Scientist: A tryptophan on a strand of the target, a lysozyme inhibitor from Variovorax, sits amid the site our nanobody covers.

The target sequence is MQKAWLKALGPRETDRWLVRREGPAPEPQWVTVDGTRYLLHAFCKPHDCHDNNAIALYDQGSGGIYGLVQRDGRNKLVGAPPPALAPQLERLWREQWRQKN

The starting nanobody is QVQLVESGGGLVQAGDSLTLSCAASGRTFILARMGWFRQHPGKEREFVASISSFFDRTYYADSVKGRFTISRDDVKNMVYLQMNSLKPEDTAVYYCAAKRIRELGDPSYEFDYWGQGTQVTVSS

Computed backbone of the complex, before any changes:
Amino acid sequence: MQKAWLKALGPRETDRWLVRREGPAPEPQWVTVDGTRYLLHAFCKPHDCHDNNAIALYDQGSGGIYGLVQRDGRNKLVGAPPPALAPQLERLWREQWRQKN
Amino acid sequence: QVQLVESGGGLVQAGDSLTLSCAASGRTFILARMGWFRQHPGKEREFVASISSFFDRTYYADSVKGRFTISRDDVKNMVYLQMNSLKPEDTAVYYCAAKRIRELGDPSYEFDYWGQGTQVTVSS
């Protein structure tokens, strides 16, 4: 999983909270999106989680990983998700980092 | 669908070290966390230590912090508890436990799978 995450971030990424996933992180959870079962990961930058956070969907079958990273309040997709997955990543991101249930 | 088997218990003297092992088998890819609990004579089980299956994150009870170290071997599906500076108060049955990955929206923190336990006895 870590190799796939580094590939999704790209070789220029050096922020430790993103590269090493150091910071607050709930336990991973199962989620099904459009018939595909993913392992959902979430984590954030220590002391600055509101504007610096991430989610990732890991497919254990393919080893692929797709994510949405917020840095300094701006969201960016990582891992070249299929176009149909992008709005689902945005929805899951809002549920994790902007909504309290 | 996950089986846990502890090993490494025994009789030791105060100040000794002992390593407990837990072998996990079956559908181990469904596990989010593994750990150790212990049960003193006449008391309820208490948490000792746990380790995430996905992160290098460990948690320890205050009574063992600094003396016990939990670790994992993902290739062998093993979890270890290194117990140093053992005290008579550490005498207990030690249980390996595991928590499954939960579905999104399930806030449960309970451990789902348990071993049969291994006795650790520390004489003064």
């Amino acid at each position: 999983m870590q190799k796939a995450w580094l590939k999704a971030l790209g070789p220029r990424e050096t922020d430790r909270w993103l590269v090493r996933r150091e910071g607050p992180a709930p336990e991973p959870q199962w989620v099904t999106v459009d018939g595909t079962r993913y392992l959902l990961h979430a984590f954030c930058k220590p002391h600055d989680c509101h504007d610096n956070n991430a989610i990732a969907l890991y497919d254990q079958g393919s080893g692929g990983i797709y994510g949405l990273v917020q840095r300094d309040g701006r969201n960016k997709l990582v891992g070249a998700p299929p176009p149909a997955l992008a709005p689902q990543l945005e929805r899951l991101w809002r549920e994790q980092w902007r909504q309290k249930n | 669908q996950v089986q846990l088997v502890e090993s490494g218990g025994g009789l030791v003297q105060a100040g000794d070290s002992l390593t407990l092992s837990c072998a996990a088998s079956g559908r181990t890819f469904i596990l989010a966390r593994m750990g150790w609990f212990r049960q003193h004579p006449g008391k309820e089980r208490e948490f000792v230590a746990s380790i995430s299956s996905f992160f290098d994150r460990t948690y320890y009870a205050d009574s063992v912090k600094g003396r016990f170290t939990i670790s994992r071997d993902d290739v062998k599906n093993m979890v270890y508890l290194q117990m140093n500076s053992l005290k008579p108060e550490d005498t207990a049955v030690y249980y390996c436990a595991a928590k499954r990955i939960r579905e999104l929206g399930d806030p449960s923190y309970e451990f789902d799978y348990w071993g049969q336990g291994t006795q650790v006895t520390v004489s003064s």

Colleague: That is the target's Trp30, whose backbone pairs with the nanobody's CDR3. Numbering runs sequentially along each chain, with no antibody scheme. The structures and binding effects are predictions, however plausible, and none is measured. Each design mutates the nanobody and is compared with the best so far, the incumbent; the contact partners we name belong to the target.

Scientist: Glu103 in CDR3 forms a salt bridge with Arg37 and touches Gln29 and Trp30. What does glutamate 103 to serine do?

Colleague: It is predicted to be harmless, and the incumbent stays. Serine only grazes Gln29 and Trp30, so the salt bridge seems dispensable here.

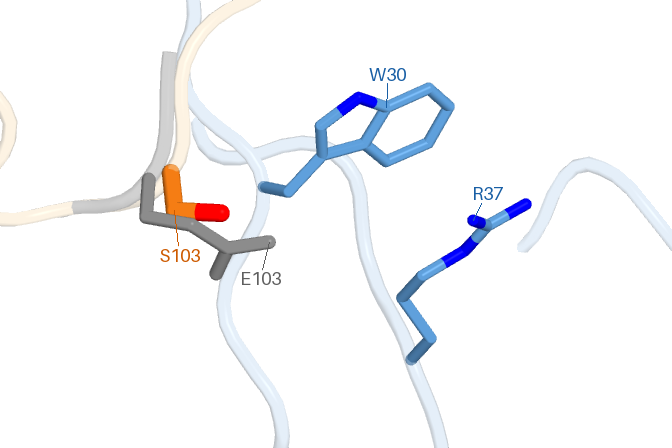
Glutamate 103 to serine near target Trp30 and Arg37, with the old side chain gray, the new one orange and target residues blue. These views use one predicted model apiece and draw its polar contacts as dashes; the discussion ignores those that don't recur across predictions.

Scientist: And isoleucine 30 to lysine, in CDR1? The isoleucine just brushes the target's Trp30.

Colleague: Computed binding holds level, so we leave it. Lysine finds no lasting partner, and there was probably little to lose.

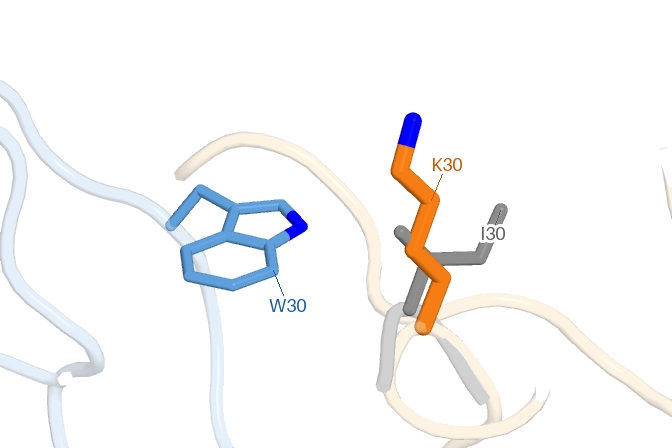
Isoleucine 30 to lysine, with target Trp30.

Scientist: Leu104 in CDR3 rests against Gln29, Val31 and Leu40, and its backbone bonds to that of Trp30. How about leucine 104 to proline?

Colleague: That is computed to be strongly unfavorable, with no reliable pose. Proline has no amide hydrogen and restricts the backbone, which probably disrupts the pairing.

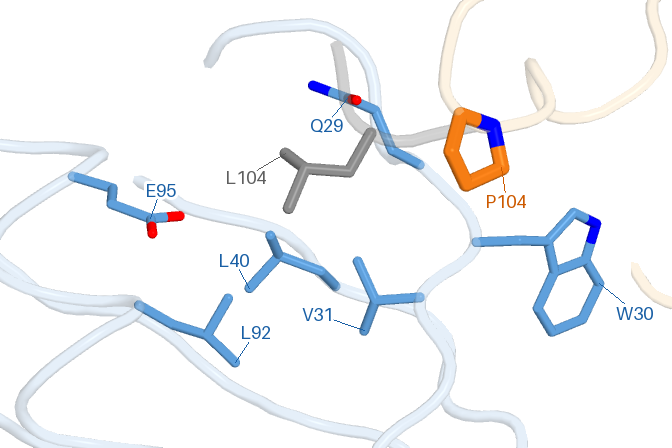
Leucine 104 to proline, with target Gln29, Trp30, Val31 and Leu40.

Scientist: Suppose we combine phenylalanine 29 to leucine with glycine 105 to glutamate. Phe29 skims Trp30 and Gln60, and Gly105 skims Gln29.

Colleague: Computed binding goes down, and the pose becomes uncertain. Glutamate may crowd a spot suited to glycine, but either mutation could be responsible.

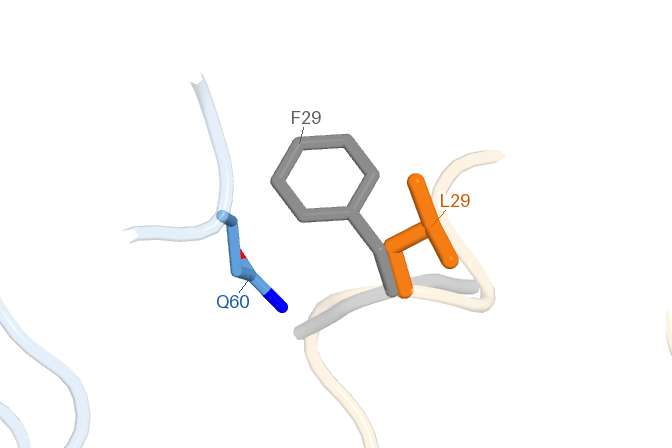
Phenylalanine 29 to leucine, with target Gln60.

Scientist: In CDR2, Phe54 lies against Pro28, Leu39 and His41. What about phenylalanine 54 to tyrosine?

Colleague: It is predicted to be harmless, though not worth keeping. The ring retains Leu39 and His41 and swaps Pro28 for Met1, apparently an even trade.

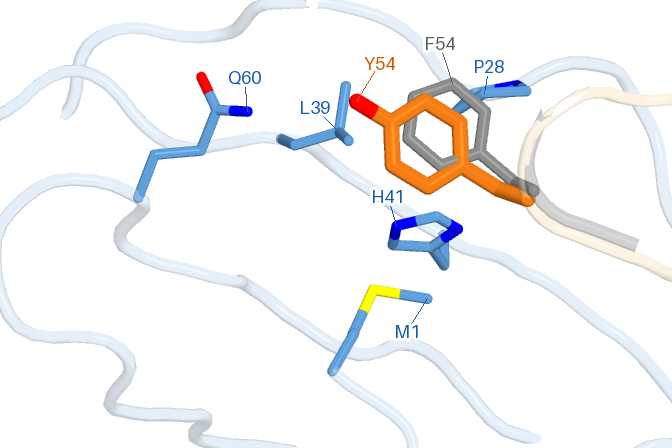
Phenylalanine 54 to tyrosine, with target Met1, Pro28, Leu39 and His41.

Scientist: Take phenylalanine 55 to tyrosine, arginine 102 to tyrosine and leucine 104 to isoleucine together. Phe55 covers Arg21 and Pro28, Arg102 pairs with the Trp30 backbone, and Leu104 sits as before.

Colleague: Computed binding is about unchanged, and the incumbent stands. Tyr55 adds Ala25 and a hydrogen bond to His41, while Ile104 loses Leu40, so the effects may cancel. Both backbone bonds to Trp30 survive.

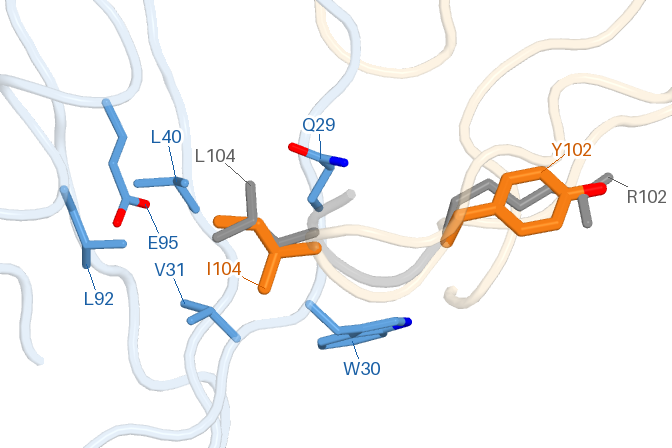
Leucine 104 to isoleucine and arginine 102 to tyrosine, with target Gln29, Trp30, Val31 and Leu40.

Scientist: What if that leucine, against Gln29, Val31 and Leu40, changes alone: leucine 104 to tyrosine?

Colleague: The mutation is computed to be favorable and makes a new incumbent. Tyrosine gives up Gln29 but keeps Val31, Leu40 and the backbone bond. It also reaches a helix, packing against Leu92 and hydrogen bonding to Glu95. A long ring with a polar tip seems to suit a greasy patch bordered by an acid.

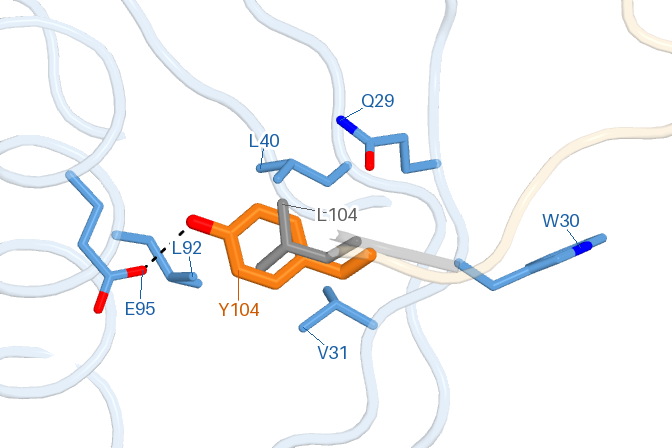
Leucine 104 to tyrosine, with target Val31, Leu40, Leu92 and Glu95.

Scientist: Phe55 now lies on Arg21, Ala25 and Pro28. How does phenylalanine 55 to glutamine fare?

Colleague: Computed binding hardly moves, and we keep the incumbent. A hydrogen bond to the Pro26 backbone replaces the packing and may offset its loss.

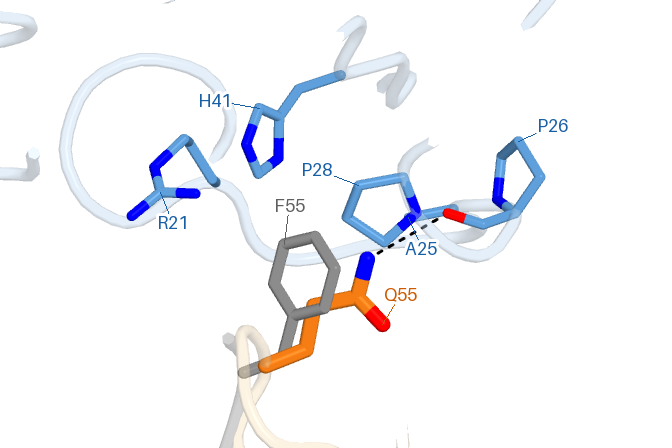
Phenylalanine 55 to glutamine, with target Arg21, Ala25, Pro26 and Pro28.

Scientist: Consider phenylalanine 54 to isoleucine with tyrosine 104 to histidine. Phe54 touches Pro28, Leu39 and His41, and Tyr104 spans Val31 and Leu40 to Leu92 and Glu95.

Colleague: The pair is predicted to be harmful. Histidine bonds to Gln29 and Glu95 but misses Leu92, while isoleucine touches only Met1 and Leu39. Reduced packing at either position could explain it.

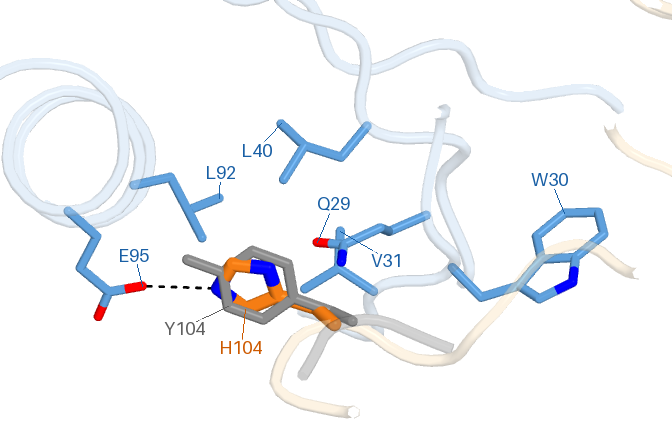
Tyrosine 104 to histidine, with target Gln29, Leu40, Leu92 and Glu95.

Scientist: What of lysine 99 to tyrosine plus arginine 102 to valine? Lys99 in CDR3 forms a salt bridge with Glu27, and Arg102 bonds to Trp30 through its backbone.

Colleague: Computed binding goes down, although the nanobody's Tyr109 gains a hydrogen bond to Gln29. Val102 keeps the backbone bond, and Tyr99 packs against and hydrogen bonds to Glu27. I suspect the lost charge pairing, but both mutations remove a positive charge.

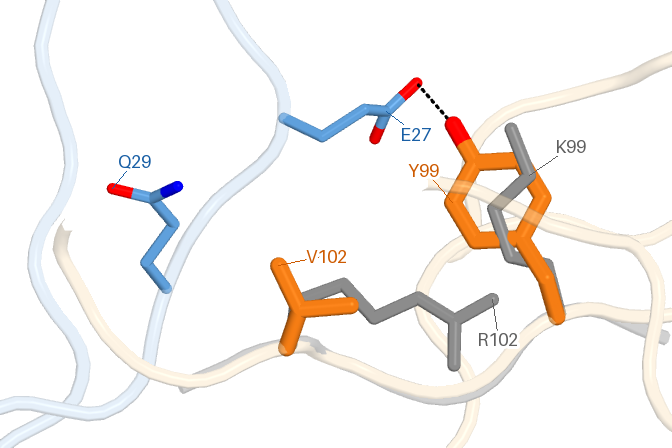
Lysine 99 to tyrosine and arginine 102 to valine, with target Glu27 and Gln29.

Scientist: Here are arginine 33 to valine, phenylalanine 54 to proline and isoleucine 101 to phenylalanine. Arg33 pairs with Glu27, Phe54 sits as before, and Ile101 nestles against Gln29, Trp30 and Leu39.

Colleague: Together they are predicted to be very harmful, leaving no trustworthy pose. A charge and the CDR2 ring go while position 101 grows, and I cannot separate those effects.

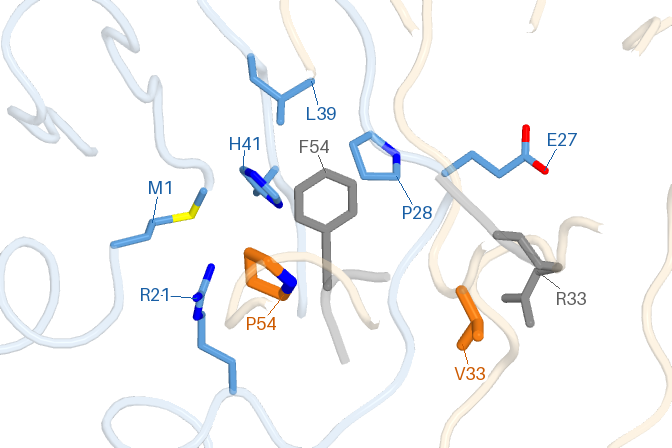
Phenylalanine 54 to proline and arginine 33 to valine, with target Glu27, Pro28, Leu39 and His41.

Scientist: The Gly105 backbone now hydrogen bonds to Gln29. What happens with glycine 105 to serine?

Colleague: It is computed to be unfavorable. Serine loses that bond and only grazes Gln29. The loop may need glycine's flexibility or small size, which would also fit the earlier glutamate design.

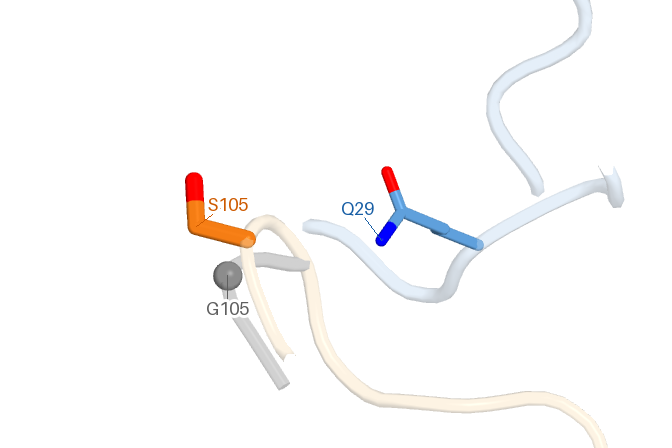
Glycine 105 to serine, with target Gln29.

Scientist: How about phenylalanine 29 to serine, phenylalanine 55 to glutamine and lysine 99 to arginine? Phe29 brushes Gln60, Phe55 covers Arg21, Ala25 and Pro28, and Lys99 pairs with Glu27.

Colleague: Computed binding goes up, and all three enter the incumbent. Ser29 still brushes Gln60, Gln55 skims Ala25 and Pro26, and Arg99 keeps the salt bridge. Gln55 alone was neutral, which points toward the other two or the combination, but the contacts don't explain the gain.

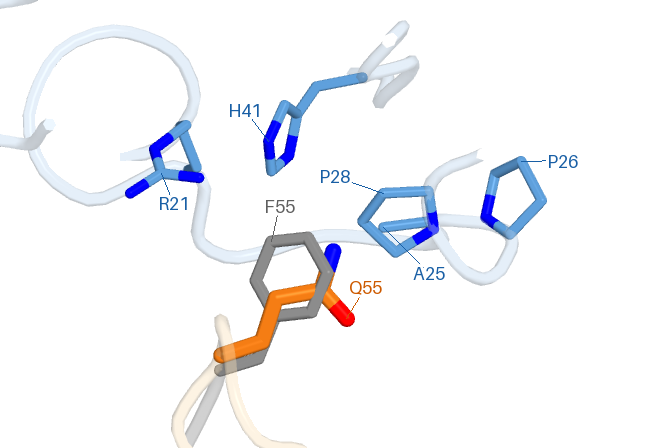
Phenylalanine 55 to glutamine, with target Arg21, Ala25, Pro26 and Pro28.

Scientist: Now tyrosine 104 to phenylalanine with aspartate 106 to isoleucine. Tyr104 packs from Val31 to the helix and bonds to Glu95, while Asp106 scarcely meets Gln29.

Colleague: This design is predicted to be harmful. Phenylalanine still reaches the helix but loses Val31 and the Glu95 hydrogen bond, and Ile106 has no stable partner. The hydroxyl likely matters, though the aspartate may too.

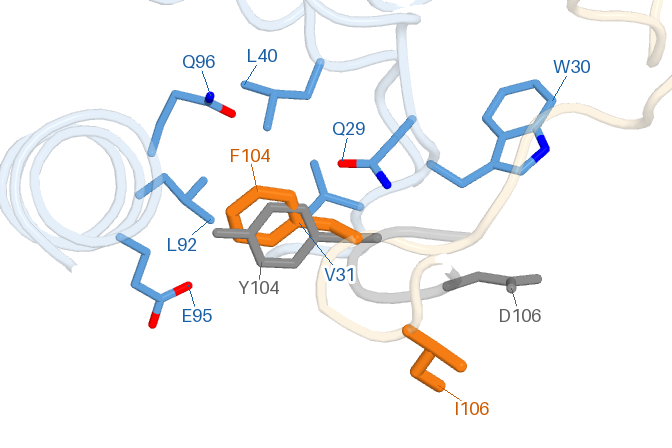
Tyrosine 104 to phenylalanine and aspartate 106 to isoleucine, with target Gln29, Val31, Leu92 and Glu95.

Scientist: And leucine 31 to isoleucine with isoleucine 101 to tyrosine? Leu31 has no regular partner; Ile101 touches Gln29, Trp30 and Leu39.

Colleague: These are predicted to be helpful, and both carry forward. Tyr101 covers Pro28, Trp30 and Leu39 and keeps a backbone bond to Trp30, while Ile31 stays out of contact. Elsewhere, Phe54 leaves Leu39 and His41 for Glu27, Arg33 loses its salt bridge, Ser29 bonds to Gln60, and Gln55 bonds to Arg21. The new ring plausibly fills this hydrophobic surface better, although Ile31 could help indirectly.

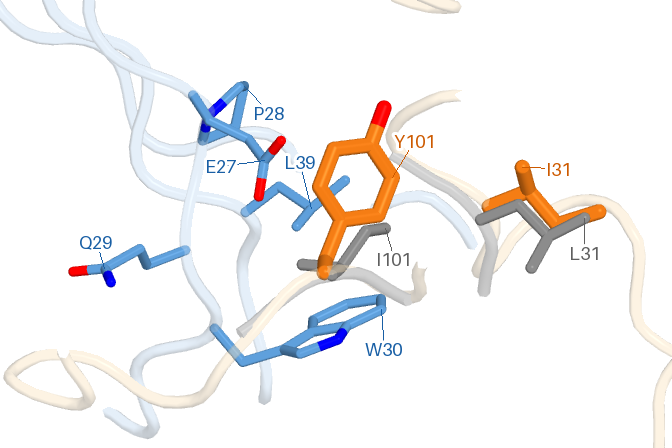
Isoleucine 101 to tyrosine and leucine 31 to isoleucine, with target Pro28, Trp30 and Leu39.

Scientist: Glu110 in CDR3 makes no lasting contact. Does glutamate 110 to arginine matter?

Colleague: It is predicted to be harmless, and we leave it out. Arginine finds no partner either, presumably why the charge reversal matters little.

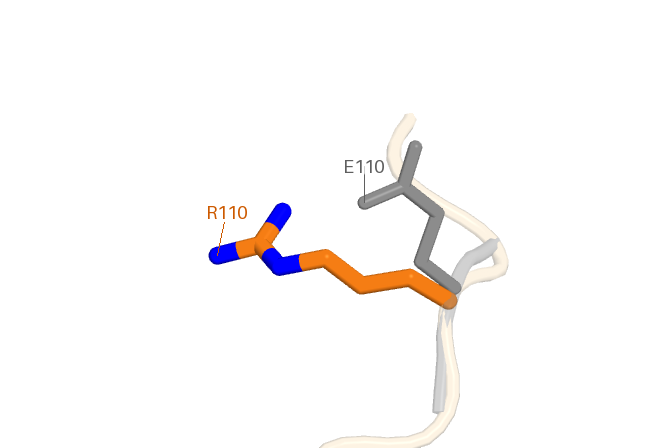
Glutamate 110 to arginine, with no target residue near enough to draw.

Scientist: What about serine 29 to tryptophan, phenylalanine 54 to tyrosine and arginine 102 to glycine? Ser29 has a backbone bond to Gln60, Phe54 rests on Glu27 and Pro28, and Arg102 pairs with Trp30.

Colleague: Computed binding goes down sharply, and no dependable pose emerges. Tyr54 was tolerated in an earlier setting, so I suspect bulk at 29 or a loosened backbone at 102, without being able to choose.

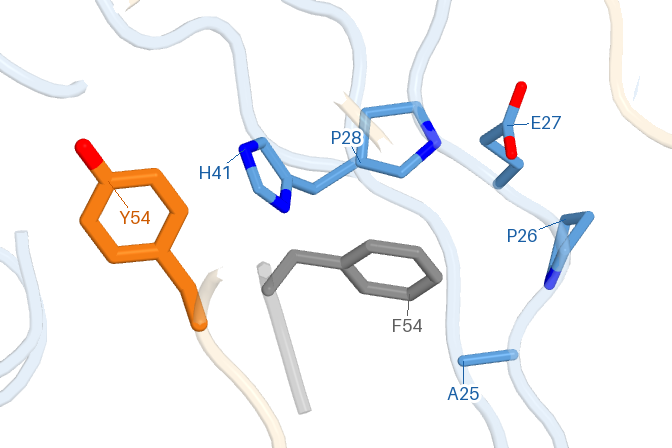
Phenylalanine 54 to tyrosine overlaid on the incumbent's pose, with target Glu27, Pro28 and His41.

Scientist: Suppose proline 107 to serine accompanies glutamate 110 to arginine. Neither old residue holds on to the target.

Colleague: Computed binding stays about level, as does our choice of incumbent. Neither new residue makes steady contact. Tyr101 gains Glu27 while Gln55 and Arg57 lose bonds to Arg21 and Gly23, apparently at little net cost.

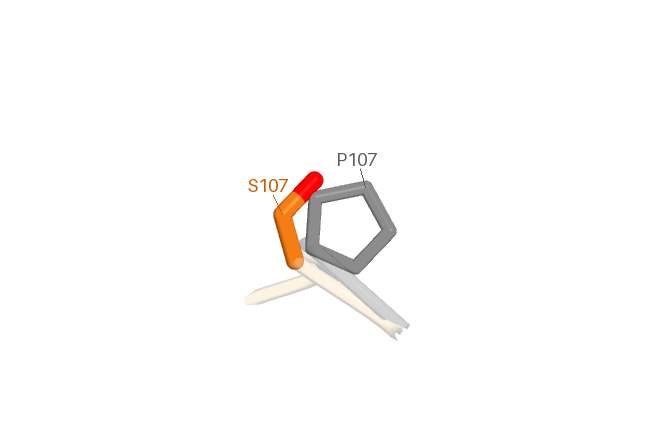
Proline 107 to serine, with no target residue near enough to draw.

Scientist: Take serine 29 to leucine, arginine 99 to tyrosine and glutamate 103 to tyrosine. The old residues engage Gln60, Glu27 and Arg37, respectively.

Colleague: That is computed to be highly unfavorable, and the pose is unresolved. Both salt bridges are removed. Serine was tolerated at 103, whereas Leu29 and Tyr99 each appeared in an earlier weaker design, but none of the three is isolated.

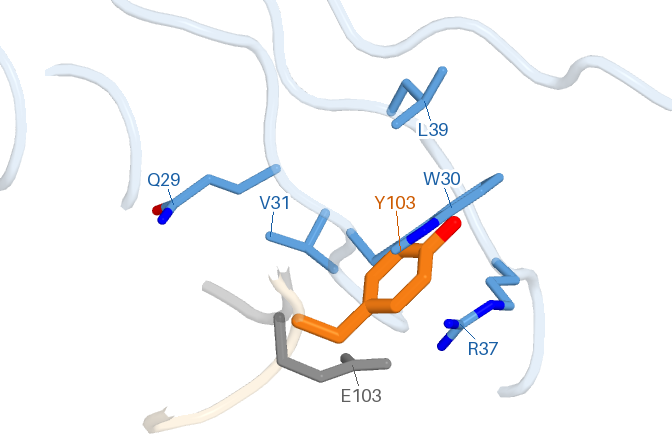
Glutamate 103 to tyrosine overlaid on the incumbent's pose, with target Gln29, Trp30 and Arg37.

Scientist: Which design is best overall?

Colleague: The incumbent, with Ser29, Ile31, Gln55, Arg99, Tyr101 and Tyr104. Its computed binding is far above the start's, and its interface is predicted with confidence.

Its sequence is QVQLVESGGGLVQAGDSLTLSCAASGRTSIIARMGWFRQHPGKEREFVASISSFQDRTYYADSVKGRFTISRDDVKNMVYLQMNSLKPEDTAVYYCAARRYREYGDPSYEFDYWGQGTQVTVSS

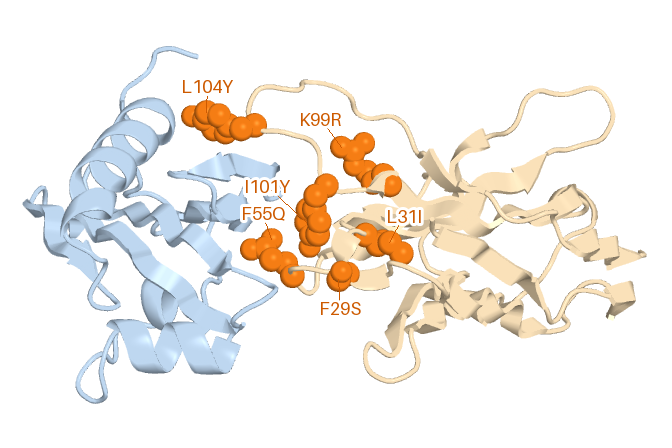
The final complex, with the target pale blue, the nanobody pale orange and the changed side chains as orange spheres.

Scientist: So what does this target want from a binder?

Colleague: The predictions favor a CDR3 whose backbone bonds to the target's Trp30 through positions 101, 102 and 104. The clearest preference is tyrosine at 104, packing on Val31, Leu40 and Leu92 with its hydroxyl at Glu95, followed by glycine at 105 beside Gln29. Combined mutations suggest a positive charge at 99 for Glu27, tyrosine at 101 over Pro28 and Leu39, an aromatic ring at 54 and a small residue at 29. Nanobody positions 30, 55, 103, 107 and 110 accept at least some substitutions. The predictions argue against proline at 104, a side chain at 105 and, less certainly, losing the charge at 99.